The target was ClpS from Gammaproteobacteria, the adapter protein that delivers substrates to the ATP-dependent Clp protease.

Target sequence: MGKTSDRLDEQHLAEEQVKDAVRPPSMYKVILINDDYTPMEFVIDVLQKFFSYDVERATQLMLRVHYQGKAVCGIYTAEVAETKAVHVNRYARENEHPLLCTLEKA

Starting nanobody (VHH) sequence: QWQLVESGGGLVQAGGSLRLSCTASGFTNSELIMGWYRQTAGNEREWVAFIIPTGIFVYADSVKGRFTISRDNAKNTVYLQMNSLKPEDTAVYYCAADYGGRPSEQHWGQGTPVTVSS

Modelled complex:
């Protein structure tokens, strides 16, 4: 009654906690927004520096920002996505560019 | 005021090659983003290859390794060398140009048809 039932109850509760704990976290898109002032070369640099694209992929993505107004740079957990957006925006302002990096829930 | 004129399209057998040309008038080619789109009937235009003013060029994955874009600034001309052509490459090919400045406004030529027979 007590110990066997308690152990089964504890395993059941642990299984429920494990099920809840393994639910995937919410994912966020990190997005660059086009503007009329940020140089193309700076956008390519940002994509290489903060998102690890090689120059060809960074250029493709920069052209998407240019022609489509915005582009998704990657999809991450909320904390990682926020950190990347903060770092990109800080880097842009340090270099006197208005480039905007935003988040959107995926 | 300014025009894009494509040429070099035609009929070719699978495995063959074609070279498309696009001549721009009314501006300096070296200051433009220039490239190629293609369109099959009933579908949206898809980008193929681009070159930006700094000399970087990019390709769609479906043509990478088979197509080469190049630019001759003296002739205000951009070329698309298409090798190892496949029936799937059959489309109307459009030259496109845009000032690298802002706001962006993309311009297209009239298109040159390419047919790749199996």
């Amino acid at each position: 009654m007590g110990k066997t039932s308690d152990r089964l109850d504890e395993q059941h509760l642990a299984e429920e906690q494990v099920k809840d704990a393994v639910r995937p976290p919410s994912m966020y898109k990190v997005i660059l927004i086009n503007d009329d002032y940020t140089p193309m070369e700076f956008v390519i640099d940002v994509l290489q520096k903060f998102f690890s694209y090689d120059v060809e992929r960074a250029t493709q993505l920069m052209l998407r920002v240019h022609y489509q107004g915005k582009a998704v740079c990657g999809i991450y957990t909320a904390e990682v996505a926020e950190t990347k957006a903060v770092h990109v925006n800080r880097y842009a302002r340090e270099n006197e560019h208005p480039l905007l990096c935003t988040l959107e829930k995926a | 005021q300014w025009q894009l004129v494509e040429s070099g399209g035609g009929l070719v057998q699978a495995g063959g090659s074609l070279r498309l040309s696009c001549t721009a008038s009314g501006f300096t080619n070296s200051e433009l983003i220039m490239g190629w789109y293609r369109q099959t009937a009933g579908n949206e235009r898809e980008w193929v290859a681009f070159i930006i003013p700094t000399g970087i060029f990019v390709y769609a994955d479906s043509v990478k390794g088979r197509f080469t874009i190049s630019r001759d600034n003296a002739k205000n001309t951009v070329y698309l060398q298409m090798n190892s052509l496949k029936p799937e490459d059959t489309a109307v090919y459009y030259c496109a140009a845009d000032y690298g400045g802002r706001p962006s406004e993309q311009h297209w030529g009239q298109g040159t048809p390419v047919t790749v027979s199996s």

The site was mostly helical, comprising target M40, E41, I44, V55, E56, T59, Q60, M62, L63, H66 and Y67, with D36 and P39 in a loop. Numbering runs sequentially along each chain and follows no antibody scheme. All structures and binding outcomes here were computed, and none was measured. Each design was compared with the template, meaning the best sequence up to that point. The starting nanobody, which could not be placed reliably on ClpS, was the first template.

D98S, in CDR3, ranked lower than the start. The replacement removed a negative charge and shortened the side chain. Neither version had a dependable pose, so contacts could not explain the difference.

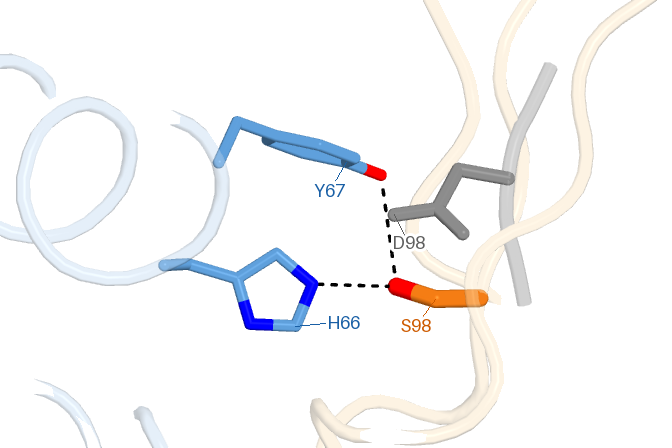
Binder D98S is shown near target H66 and Y67, with the old side chain gray, the new one orange and target residues blue. Throughout, dashed lines are the polar contacts of just the one model drawn; the text counts only contacts that most of the models share.

D98N/S104M underperformed in silico. It put a neutral amide and a long hydrophobic side chain into CDR3. The binding geometry remained uncertain, and the effects of the two replacements could not be separated.

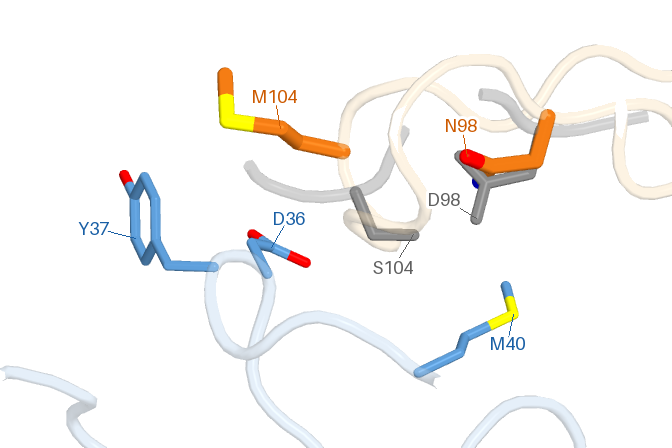
Binder D98N/S104M with target D36, Y37 and M40, the old binder overlaid on the new pose.

T54H/D98V gave a predicted loss. With histidine in CDR2 and a branched hydrophobe in place of the CDR3 aspartate, the nanobody still had no trustworthy placement from which to read a cause. The start remained the template.

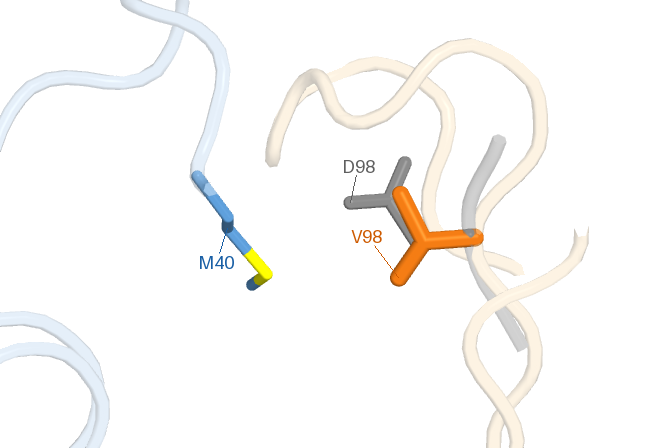
Binder D98V with target M40, the old binder overlaid on the new pose.

G101N, in CDR3, ranked far better. The complex now had a defined pose, although N101 only grazed target D36. So faint a contact did not explain so large a predicted gain; one possibility is that replacing flexible glycine with asparagine favored a loop shape suited to the site. This design became the template.

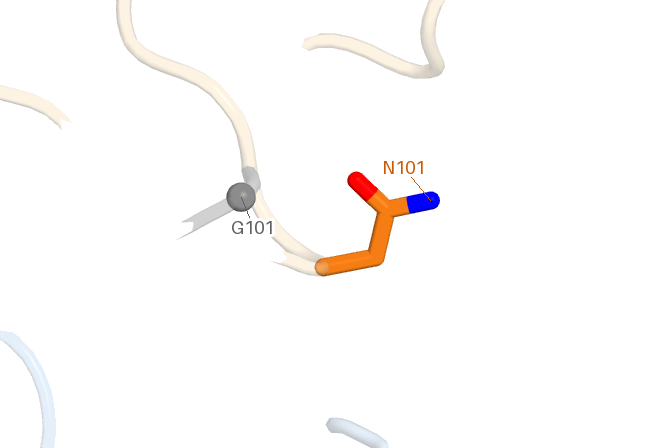
Binder G101N, with no target residue near enough to be drawn.

I33W/Q106R was predicted to bind more weakly. In CDR1, I33 had rested against target M40, L63 and H66, whereas tryptophan met M40, M62, L63 and Y67. In CDR3, R106 stayed against target Y67 but lacked the glutamine's hydrogen bond to it. The pose shifted: binder I52 left target T59 and M62, framework W47 moved from target Q60 to Y67 and Q68, and binder I56 reached target E56. The bulky indole may have displaced the nanobody, but neither replacement was tested alone.

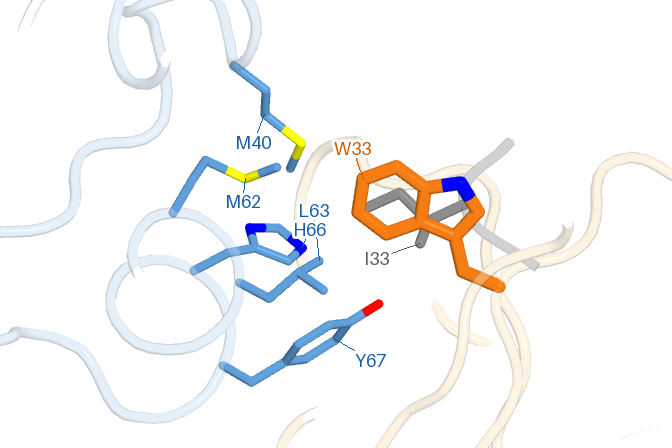
Binder I33W among target M40, M62, L63, H66 and Y67.

F57R/G100F outperformed the template in silico. CDR2 position 57 only brushed target E56, before and after. In CDR3, G100 had scarcely reached target M40, while phenylalanine lay against both M40 and E41. Binder N101 now packed against target M40 and hydrogen-bonded to its backbone, and binder Y59 gained a backbone hydrogen bond to target E56. Binder I33, I52 and P53 lost contact with target H66, M62 and M40, respectively. Closer seating of CDR3 was a plausible cause, though the credit belonged to the pair, and both replacements were carried forward.

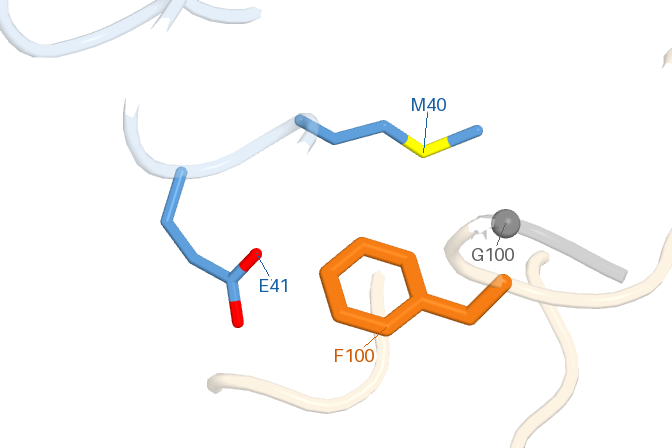
Binder G100F beside target M40 and E41.

N29F/I56V was predicted to bind more tightly. CDR1 position 29 made no lasting target contact as either residue. In CDR2, the smaller valine kept target T59 and exchanged V55 for E56. Binder F50 gained packing against target Y67, while binder Y59 lost its backbone hydrogen bond to target E56. CDR2 may have settled more comfortably on the helix, but an indirect effect of F29 could not be excluded. Both replacements entered the template.

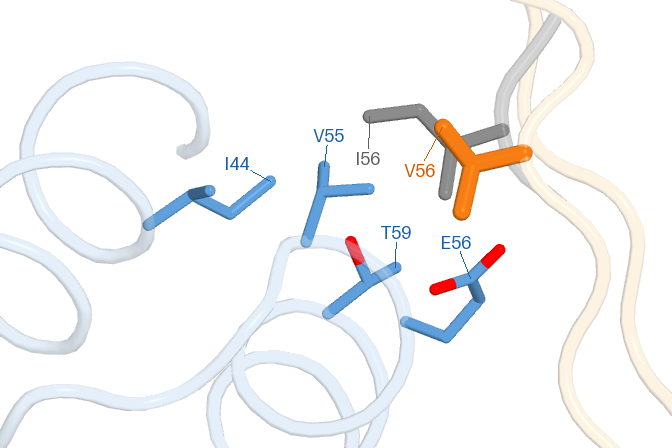
Binder I56V with target I44, V55, E56 and T59.

F100Q ranked worse. Glutamine still lay against target M40 and added a hydrogen bond to its backbone, but gave up the ring's contact with target E41. Binder T54 picked up that glutamate, while binder V56 and S104 parted from target E56 and H66, respectively. The new bond apparently did not repay the lost packing or the cost of taking an amide out of water.

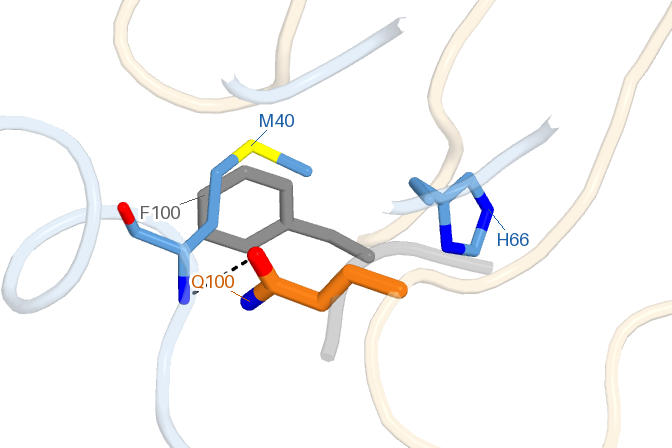
Binder F100Q with target M40 and H66, the old binder overlaid on the new pose.

N101Y produced a large predicted loss. In the template, N101 packed against target M40 and hydrogen-bonded to the M40 backbone and to E41. Tyrosine only skimmed E41, and binder P103 and S104 came away from target D36 and H66. A long aromatic side chain probably could not place its polar group where the short amide had fitted.

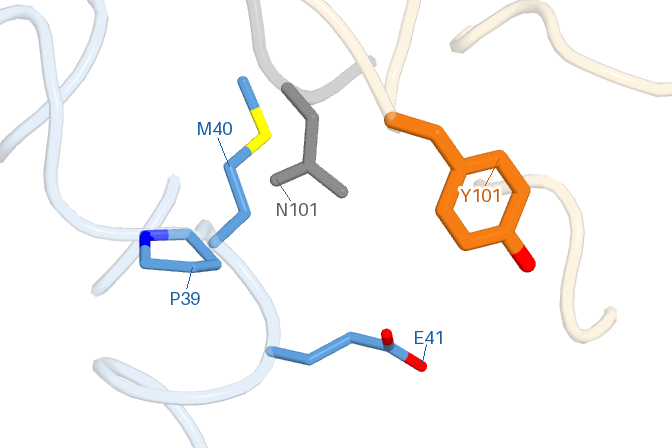
Binder N101Y near target P39, M40 and E41.

I33T/P103A ranked about level with the template. Threonine kept target M40 but lost L63, and CDR3 position 103 moved from target D36 to target Y37. In the shifted pose, the binder's own Y37 and A96 met target Y67, binder V56 traded target T59 for V55, and binder D98 lost its hydrogen bond and packing with target Y67. The new contacts may have offset the losses. Neither replacement was kept.

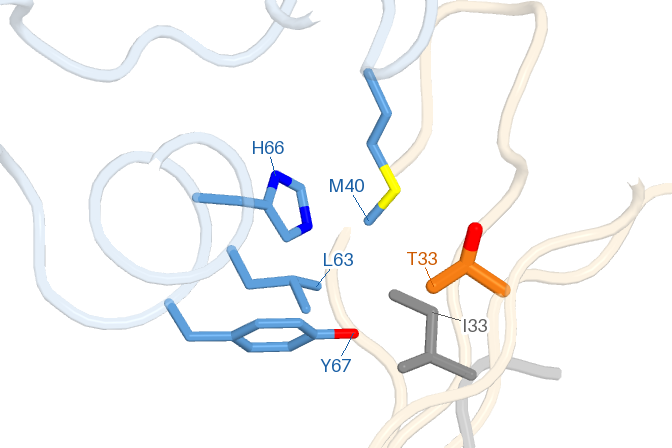
Binder I33T with target M40, L63, H66 and Y67.

D98Y ranked far lower. The template's aspartate hydrogen-bonded to target H66 and Y67 and also lay against the Y67 ring. With tyrosine, no reliable pose remained. A compact carboxylate is a good acceptor for histidine and tyrosine donors, and the much larger phenol presumably could not reproduce that arrangement.

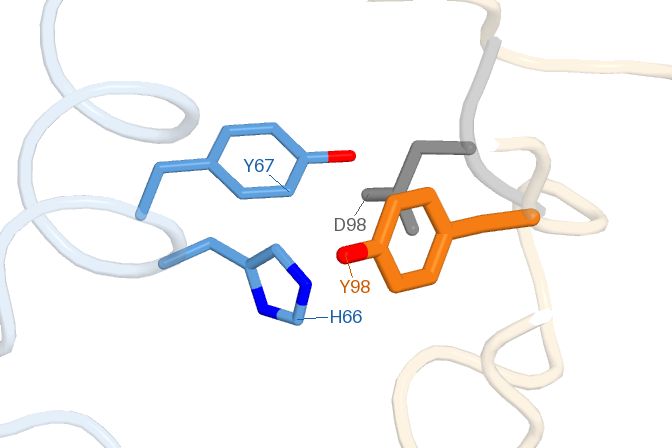
Binder D98Y beside target H66 and Y67.

V58R/N101V was predicted to bind far more weakly. V58, in CDR2, had sat against target E56, T59 and Q60, and N101 had bonded to target M40 and E41. The variant could not be placed with confidence. Valine has no side-chain hydrogen-bonding group, and arginine may have been too long for the space at 58, so either could have contributed.

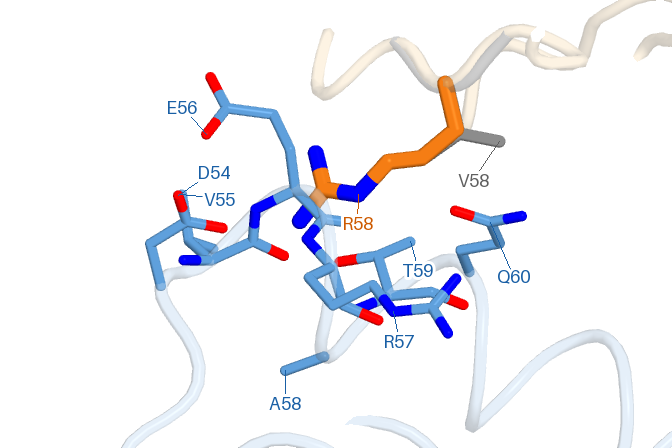
Binder V58R near target residues D54 through Q60, the variant overlaid on the earlier design's pose.

N101I underperformed by a wide margin in silico. Isoleucine held no persistent contact with the target, leaving the M40 backbone and E41 without their asparagine partner. Binder P103 slid from target D36 to M40 and H66, and binder S104 lost target H66. Since isoleucine is much nearer to asparagine in size than tyrosine is, the result suggested that the amide's chemistry mattered as well as its fit.

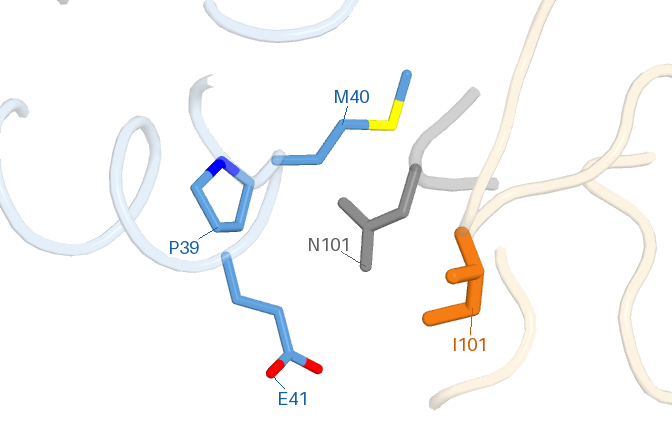
Binder N101I near target P39, M40 and E41.

F100A left the ranking essentially unchanged. Alanine still touched target M40, though not E41, and binder V56 moved from target E56 to V55. The aromatic ring therefore seemed dispensable, and lost E41 packing alone was unlikely to explain the glutamine result. A nonpolar side chain against target M40, small or large, appeared sufficient. The template kept F100.

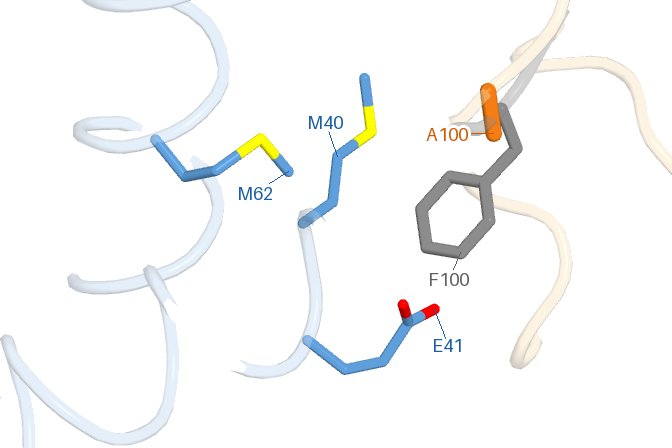
Binder F100A with target M40, E41 and M62.

D98S, this time made in the current template, ranked far worse. Serine preserved hydrogen bonding to target H66 and Y67 but no longer packed against Y67. Binder I33, V56 and F100 lost target M40, E56 and E41, respectively, while binder I52 and P53 moved onto target M40 and binder T54 onto target E41. Hydrogen bonding alone seemed insufficient, and the aspartate's charge or reach probably helped keep the surrounding interface aligned.

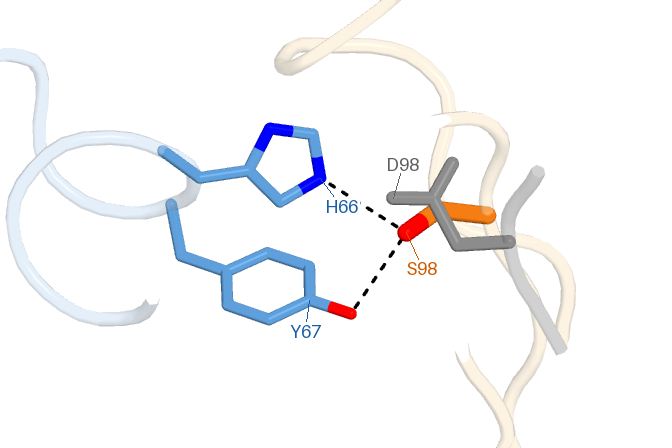
Binder D98S beside target H66 and Y67.

F50V/S104K brought a large predicted loss. F50, in CDR2, had covered target L63 and Y67, and S104 had nestled against target H66 and Y67. The variant had no dependable pose. Removing the ring may have left a hydrophobic gap, and lysine may have fitted poorly, but the pair did not show which mattered.

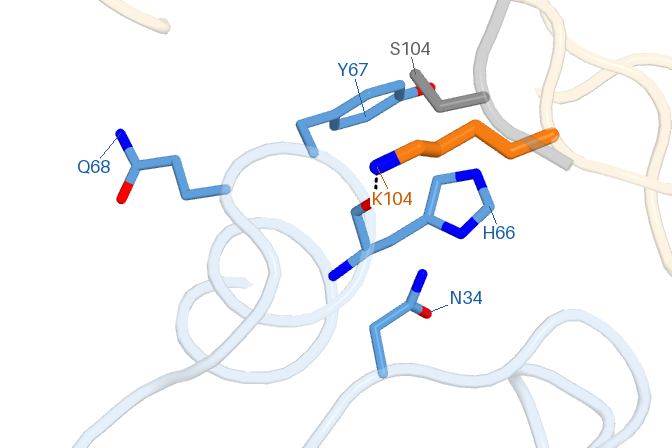
Binder S104K with target N34, H66, Y67 and Q68.

V56Q/V58Q ranked much lower. Q56 touched target V55 and T59 in place of E56 and T59. Q58 hydrogen-bonded to the backbone of target E56 and lay against Q60 and L63, giving up the valine's packing with E56 and T59. Binder I33, W47 and S104 lost target L63, Q60 and H66, respectively. The longer polar side chains seemed to suit this helix less well than compact valines, despite the added bond.

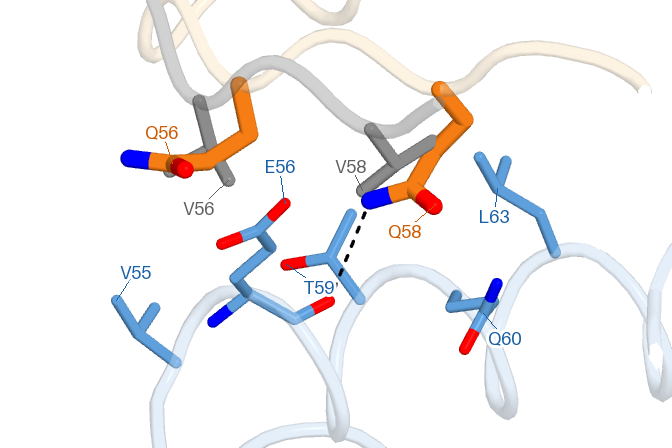
Binder V56Q/V58Q along target V55, E56, T59, Q60 and L63.

For I33V/N101I, predicted binding was far weaker. The shorter V33 hardly reached target M40 and L63, and I101 made only glancing contact with target P39 and E41, without the asparagine's hydrogen bonds. Binder F100 gained target I44, but binder P103 and S104 lost target D36 and H66. N101I alone had already caused a large predicted loss, so the cost of I33V remained unclear.

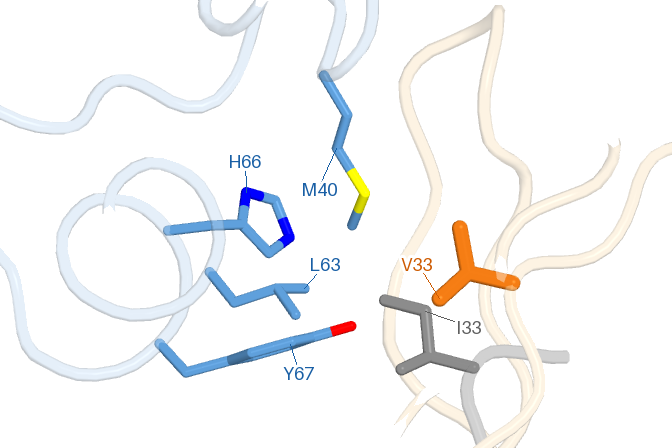
Binder I33V with target M40, L63, H66 and Y67.

S104R made no clear difference in silico. Arginine kept the serine's contact with target Y67 and dropped the one with H66. Position 104 could evidently accommodate a long cationic side chain, which made F50V the likelier cause of the F50V/S104K result, although lysine was never tested alone. The template kept S104.

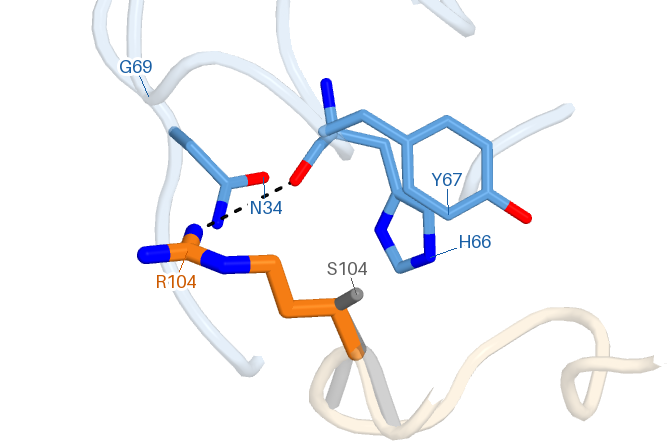
Binder S104R with target N34, H66, Y67 and G69.

The best design overall was N29F/I56V/F57R/G100F/G101N. It ranked far higher than the start and had a confidently predicted interface.

Final sequence: QWQLVESGGGLVQAGGSLRLSCTASGFTFSELIMGWYRQTAGNEREWVAFIIPTGVRVYADSVKGRFTISRDNAKNTVYLQMNSLKPEDTAVYYCAADYFNRPSEQHWGQGTPVTVSS

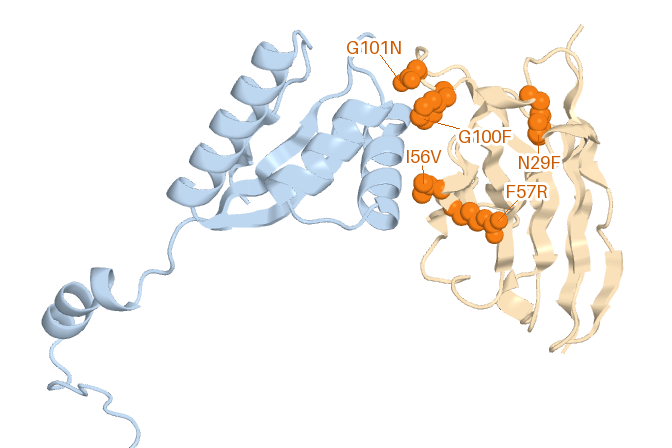
The whole final complex, with the target pale blue, the binder pale orange and side chains that differ from the start as orange spheres.

Against this site, the predictions favor a binder with short polar anchors in CDR3. Aspartate at 98 hydrogen-bonded to target H66 and Y67, and asparagine at 101 to target E41 and the M40 backbone. Every design that replaced either ranked lower, even when serine preserved the hydrogen bonding at 98.

Around those anchors, the predictions favor hydrophobic packing against the helices. Compact valines at binder 56 and 58 suited the surface formed by target E56, T59 and Q60, with binder W47 also against Q60. An aromatic ring at binder 50 spanned target L63 and Y67, while the aliphatic binder I33 met target M40 and L63, and binder I52 met target T59 and L63. These preferences are less certain, since they rest on modelled contacts and paired replacements. Binder 100 did about equally well with phenylalanine or alanine against target M40. Binder P103, S104 and Q106 completed the interface at target D36, H66 and Y67, with some room for variation at 103 and 104.

The predictions argue against aromatic or branched hydrophobic residues at binder 98 and 101, serine at 98, and glutamine at 100 or at 56 and 58 together. More tentatively, they disfavor tryptophan at 33 and a small side chain at 50. Adding a hydrogen bond did not improve the ranking when it came with a glutamine that disturbed the nearby packing.